Client: The target is a PIN domain-containing protein from Rhodobacterales: MKAVLDACVLYPTVLREILQGAAAAGLYDPVFSERILREWVLATAKLGADAPATAVGEAATLRAAFPRALTRERPEIEARLLLPDPNDVHVLATAIASGADAIVTFNAQDFPGHVLAAEGIARKPEILFRPPDEGL

The starting binder is a nanobody: QVQLQESGGGLVQAGGSLRLSCAASGSDFTILAMGWYRQAPGKQRELVAHSIINMRNIYADSVKGRFTISRDNAKNTVYLQMNSLKPEDTAVYYCNAFVLIPRVGFFEYWGQGTQVTVSS

Where does it sit?

Consultant: Numbering each chain sequentially, the nanobody's CDR1 and CDR2 lie against a helical stretch of the target, from Val14 to Ala25, while CDR3 reaches the target's Leu128 and Phe129. All structures and outcomes here are computed predictions, untested by experiment.

Client: With the starting nanobody as the baseline, would Met55→Tyr plus Leu100→Val bind better or worse?

Consultant: Far worse, by prediction. In CDR2, Met55 rests on the target's Glu17, Gln20 and Gly21, while Leu100 in CDR3 grazes its Leu27. The variant has no reliable placement, so contacts cannot tell us which mutation is responsible.

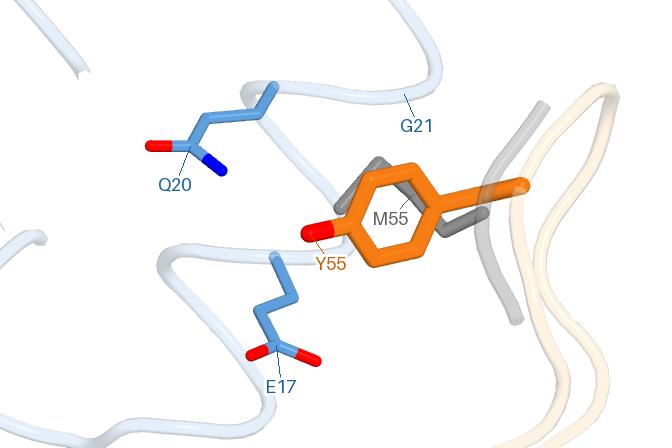
Met55→Tyr by the target's Glu17, Gln20 and Gly21, with the old side chain gray, the new one orange and target residues blue. Dashes in these pictures mark polar contacts in a single prediction; the discussion ignores those that don't recur across predictions.

Client: What happens to affinity with Phe106→Val in CDR3?

Consultant: Predicted affinity falls. Phe106 contacts the target's Met1, Leu128 and Phe129, with a backbone hydrogen bond to Leu128. Valine keeps only Phe129, and the nanobody shifts. It is probably too small to replace the ring.

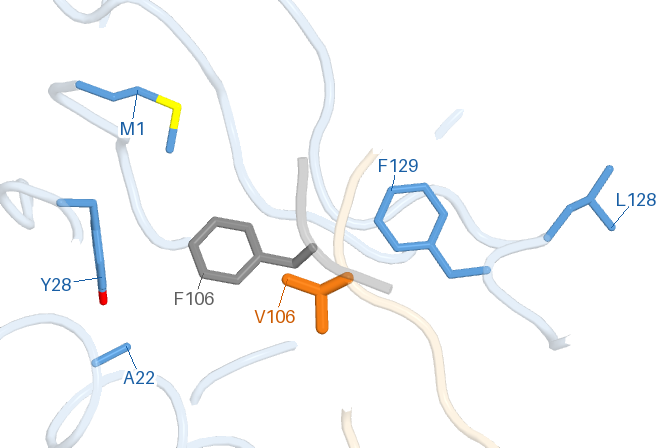
Phe106→Val with the target's Met1, Leu128 and Phe129.

Client: Would Ile53→Leu bind any differently?

Consultant: Essentially no differently, as modelled, so the baseline stays. Ile53 sits against the target's Gly21 and Ala25, whereas leucine only brushes these and Leu27. The nanobody's Asn54 loses Ala25, but its Phe107 gains the target's Pro131 and Pro132, perhaps compensating.

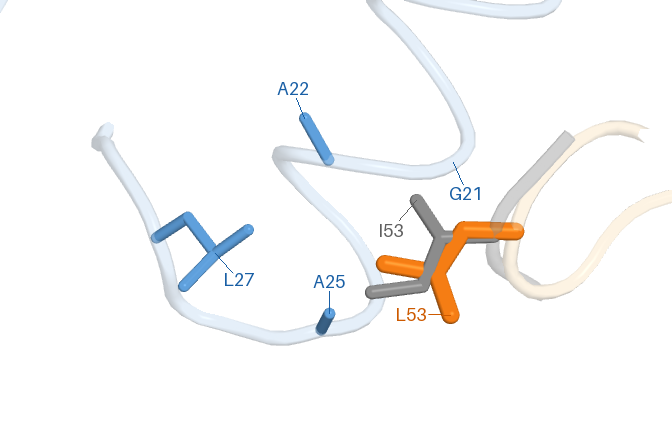
Ile53→Leu near the target's Gly21, Ala25 and Leu27.

Client: Does Phe107→Val improve binding?

Consultant: Yes, predicted binding goes up, and this becomes the baseline. This CDR3 phenylalanine only skims the target's Leu128 and Arg130, and valine makes no lasting contact. The contacts don't explain the gain.

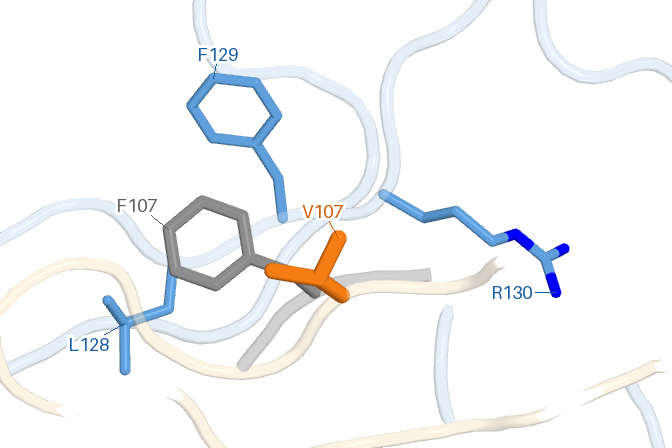
Phe107→Val near the target's Leu128, Phe129 and Arg130.

Client: Is Ile58→Tyr with Leu100→Phe better or worse than the baseline?

Consultant: It is expected to bind far worse. Ile58 in CDR2 covers the target's Val14 and Glu17, and tyrosine trades that for a hydrogen bond to Glu17. Phe100 presses more fully on the target's Leu27, but the nanobody's Leu47 and His50 lose Val14, and its Ile53 loses Ala25. The larger rings may disturb the fit, though neither is tested alone.

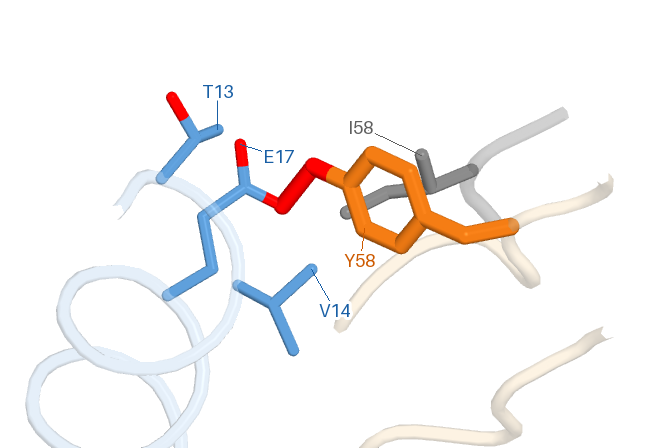
Ile58→Tyr beside the target's Thr13, Val14 and Glu17.

Client: How does affinity respond to Met55→Arg with Gly105→Leu?

Consultant: Computed affinity rises, and both enter the baseline. Arginine keeps methionine's contacts with the target's Glu17, Gln20 and Gly21 and adds a salt bridge to Glu17. In CDR3, Gly105 grazes the target's Leu128, whereas leucine grazes Pro125. The nanobody repositions, its Leu100 settling on the target's Leu27 and its Phe106 leaving Met1. The charge pairing is a plausible benefit, but this trial cannot divide the credit.

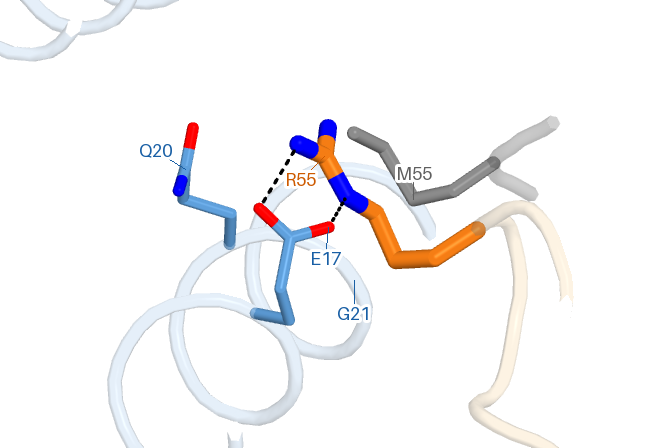
Met55→Arg with the target's Glu17, Gln20 and Gly21.

Client: Would Phe106→Ile change binding?

Consultant: Yes, it is predicted to bind more weakly. Phe106 now nestles among the target's Leu19, Tyr28, Val104 and Ile127, while isoleucine makes only glancing contact with Leu19, Leu128 and Phe129. The nanobody moves, its Ile52 gaining the target's Val14 and its Leu32 losing Ala22. Hydrophobicity alone seems insufficient here.

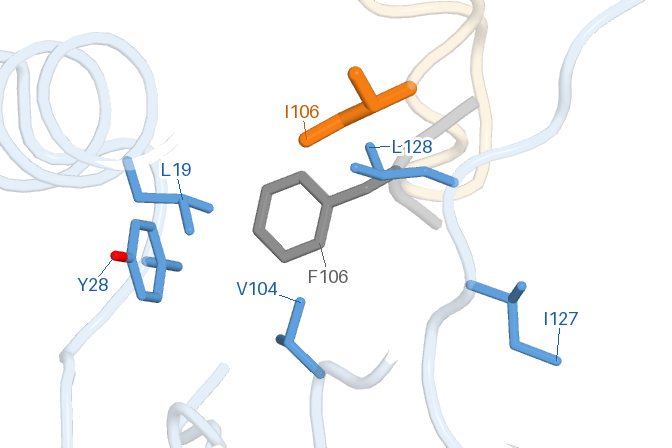
Phe106→Ile among the target's Leu19, Tyr28, Val104 and Ile127.

Client: Does Arg55→Asn with Val104→Gln help?

Consultant: No, modelled binding is far worse. Asparagine loses all of arginine's contacts, salt bridge included. The nanobody's Val104 lies on the target's Met1, whereas glutamine just reaches Glu126 and Leu128. The nanobody's Arg56 takes up a bridge to the target's Glu17, and its Tyr37 meets Leu136, but these apparently cannot make up the loss.

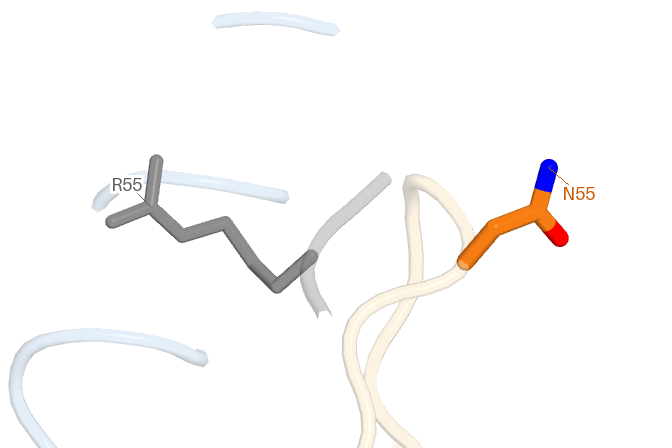
Arg55→Asn, with the old binder laid onto the new pose and no target residue close enough to draw.

Client: Would Ile52→Gln bind better or worse?

Consultant: Far worse, the prediction says. Ile52 in CDR2 leans on the target's Glu17 and Ile18, and glutamine retains only Ile18. The nanobody's Leu47 and Ile58 also lose the target's Val14, and Ile58 loses Glu17. A polar amide probably disrupts this largely nonpolar cluster.

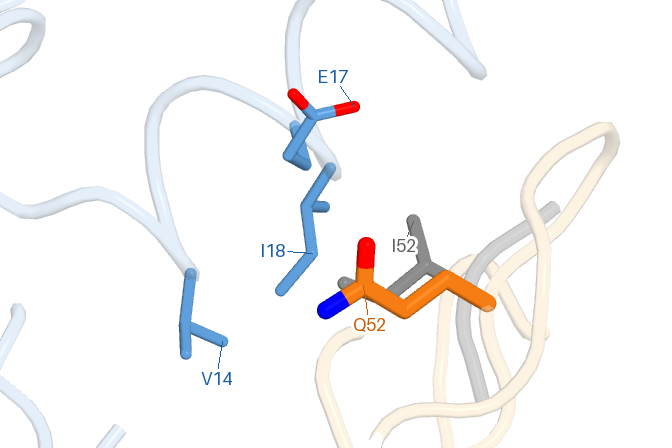
Ile52→Gln by the target's Val14, Glu17 and Ile18.

Client: What does Arg103→Gly do to affinity?

Consultant: Predicted affinity holds steady, and the baseline keeps arginine. This CDR3 residue makes a backbone hydrogen bond with the target's Lys124, while glycine has no persistent contact. That bond appears dispensable.

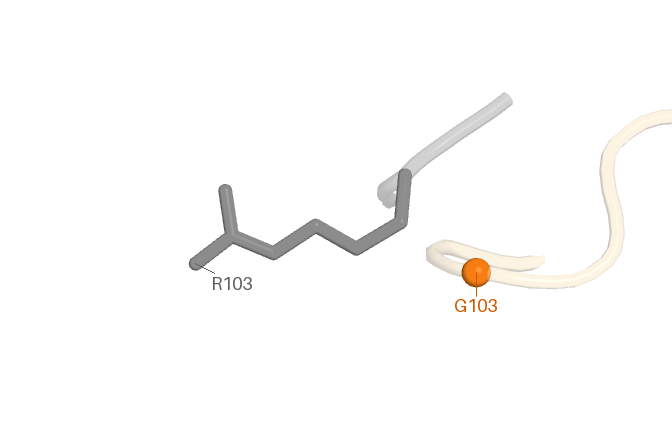
Arg103→Gly, with no target residue close enough to draw.

Client: Would Phe98→Met with Glu108→Leu make any difference?

Consultant: Essentially none to computed binding, so neither is kept. In CDR3, Phe98 contacts the target's Leu15, Ile18, Ile127 and Phe129, and methionine preserves Ile18 and Phe129. Glu108 lies against that same Phe129 and hydrogen-bonds to its backbone, whereas leucine merely brushes Leu128. The contacts don't show why these losses are tolerated.

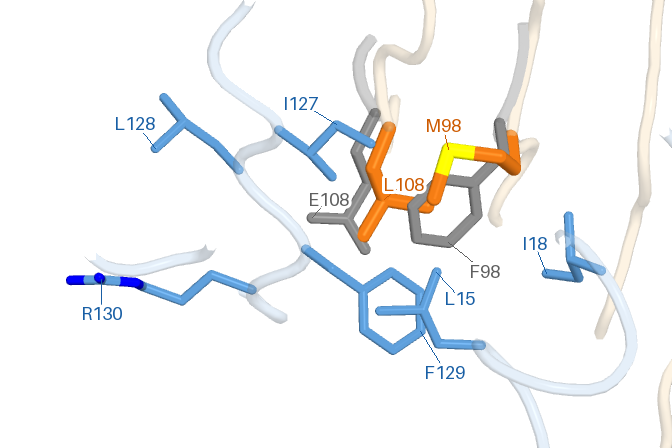
Phe98→Met and Glu108→Leu with the target's Leu15, Ile18, Ile127, Leu128 and Phe129.

Client: Does Arg55→Ser strengthen binding?

Consultant: No, it is expected to bind worse. Serine hydrogen-bonds to the target's Glu17 but gives up the salt bridge and the packing along Glu17, Gln20 and Gly21. As a lone mutation, it suggests that arginine's length, charge or both matter.

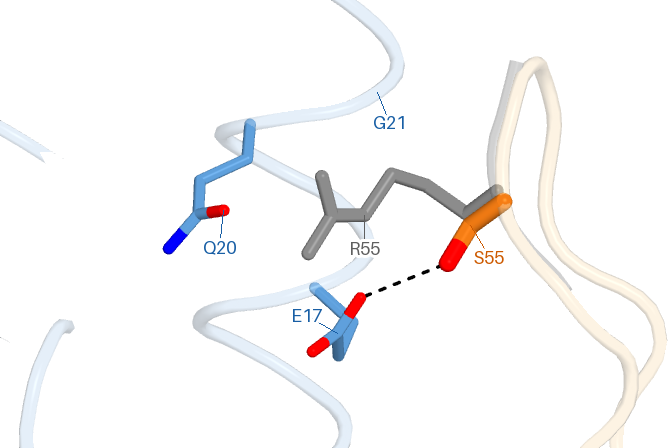
Arg55→Ser beside the target's Glu17, Gln20 and Gly21.

Client: Is Asp28→Asn with Asn54→Leu better or worse?

Consultant: Better, as predicted, and both join the baseline. Position 28 in CDR1 makes no stable contact either way. In CDR2, Asn54 touches the target's Gly21, while leucine lies across Ala24 and Ala25. Those small nonpolar residues should suit leucine, though removing the charge at 28 could also contribute.

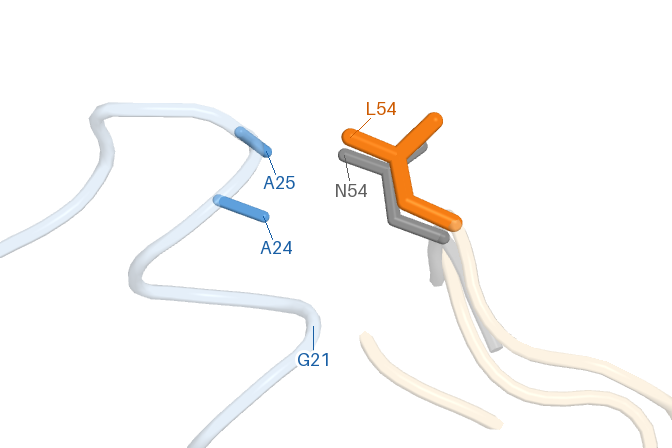
Asn54→Leu by the target's Gly21, Ala24 and Ala25.

Client: What happens to affinity with Asn96→Tyr and Phe98→Leu?

Consultant: Modelled affinity falls. Neither residue at CDR3 position 96 holds a contact. Phe98 spans the target's Leu15, Ile18 and Phe129, but leucine reaches only Ile18. Losing Phe129, which methionine retains, may matter, although the tyrosine could act indirectly.

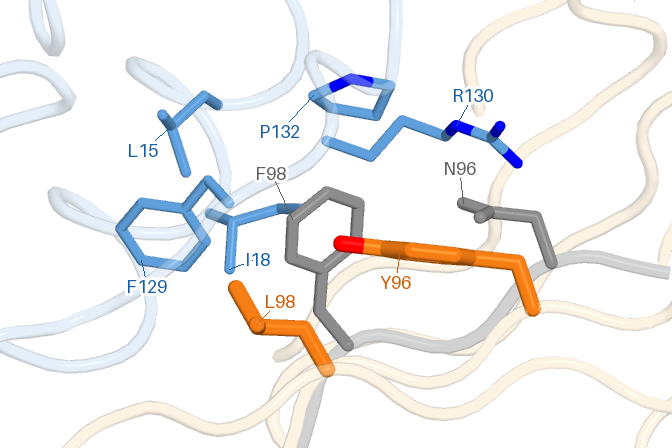
Phe98→Leu and Asn96→Tyr near the target's Leu15, Ile18 and Phe129.

Client: Would Leu32→Ile with Phe106→Gln bind differently?

Consultant: Yes, more weakly in the prediction. Leu32 in CDR1 sits on the target's Ile18 and Ala22, while isoleucine meets Leu27 instead. Gln106 loses the ring's hold on the target's Leu19, Tyr28, Val104 and Ile127. The nanobody shifts, its Leu105 gaining the target's Ile127 and its Phe98 losing Leu15. This fits the other substitutions at 106, though Ile32 may share responsibility.

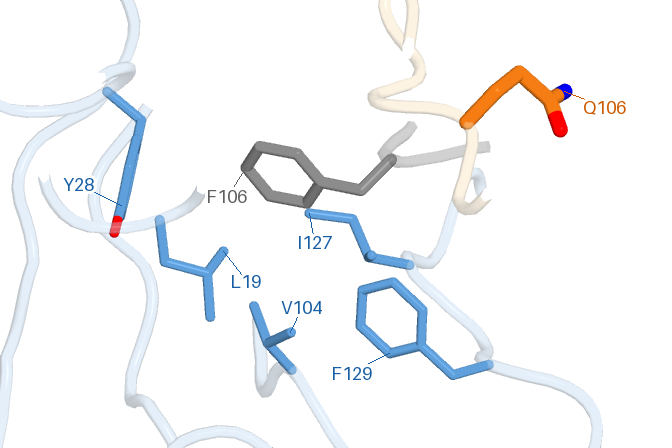
Phe106→Gln with the target's Leu19, Tyr28, Val104 and Ile127.

Client: Does Arg55→Met with Val104→Leu improve binding?

Consultant: No, predicted binding is worse. Methionine keeps the target's Glu17, Gln20 and Gly21 but cannot form the salt bridge. The nanobody's Val104 skims the target's Pro125, whereas leucine engages Met1 and Tyr28, and its Phe98 loses Leu15. The result is consistent with charge mattering at 55, but does not isolate it.

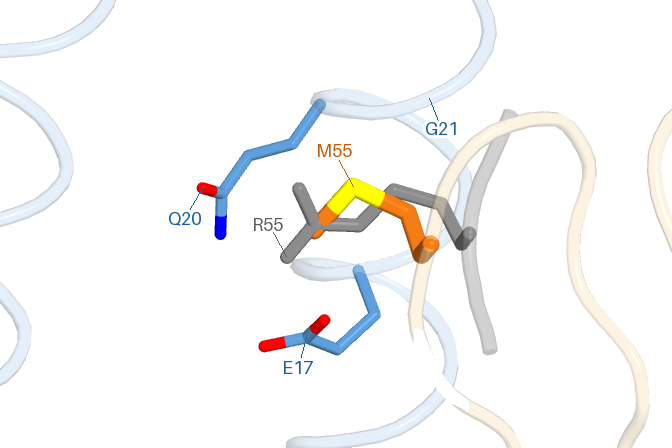
Arg55→Met by the target's Glu17, Gln20 and Gly21.

Client: Which design is best overall?

Consultant: The one carrying Asp28→Asn, Asn54→Leu, Met55→Arg, Gly105→Leu and Phe107→Val. It has a confidently modelled interface and is predicted to bind far better than the start: QVQLQESGGGLVQAGGSLRLSCAASGSNFTILAMGWYRQAPGKQRELVAHSIILRRNIYADSVKGRFTISRDNAKNTVYLQMNSLKPEDTAVYYCNAFVLIPRVLFVEYWGQGTQVTVSS

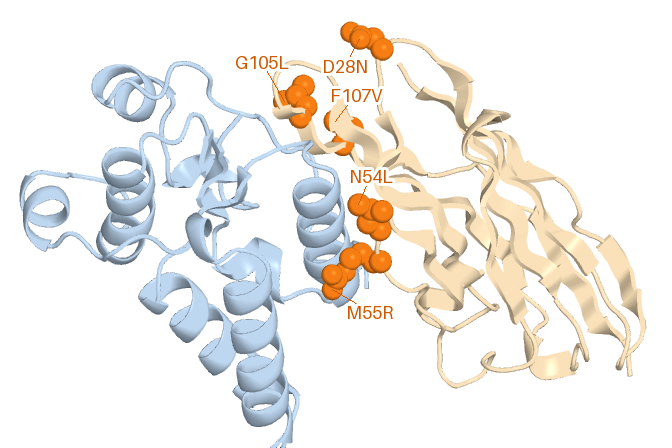
The final complex, with the target pale blue, the nanobody pale orange and side chains that differ from the start as orange spheres.

Client: So what does this target want from a binder?

Consultant: The predictions favor nonpolar coverage of its helical face, with one well-placed positive charge. On the nanobody, that means Ile52 and Ile58 over the target's Val14, Glu17 and Ile18, and a long, basic Arg55 pairing with Glu17. Leu54 against the target's Ala24 and Ala25 looks useful, though it is never tested alone.

In CDR3, they favor the Phe106 ring among the target's Leu19, Tyr28, Val104 and Ile127, and a hydrophobic residue at 98 that reaches its Ile18 and Phe129. Valine is preferred to phenylalanine at 107, while leucine at 53 and glycine at 103 are tolerated.

They argue against glutamine at 52, shrinking 106 and giving up arginine at 55. Tyrosine at 55 or 58 also looks risky, although each appears only alongside a mutation at 100.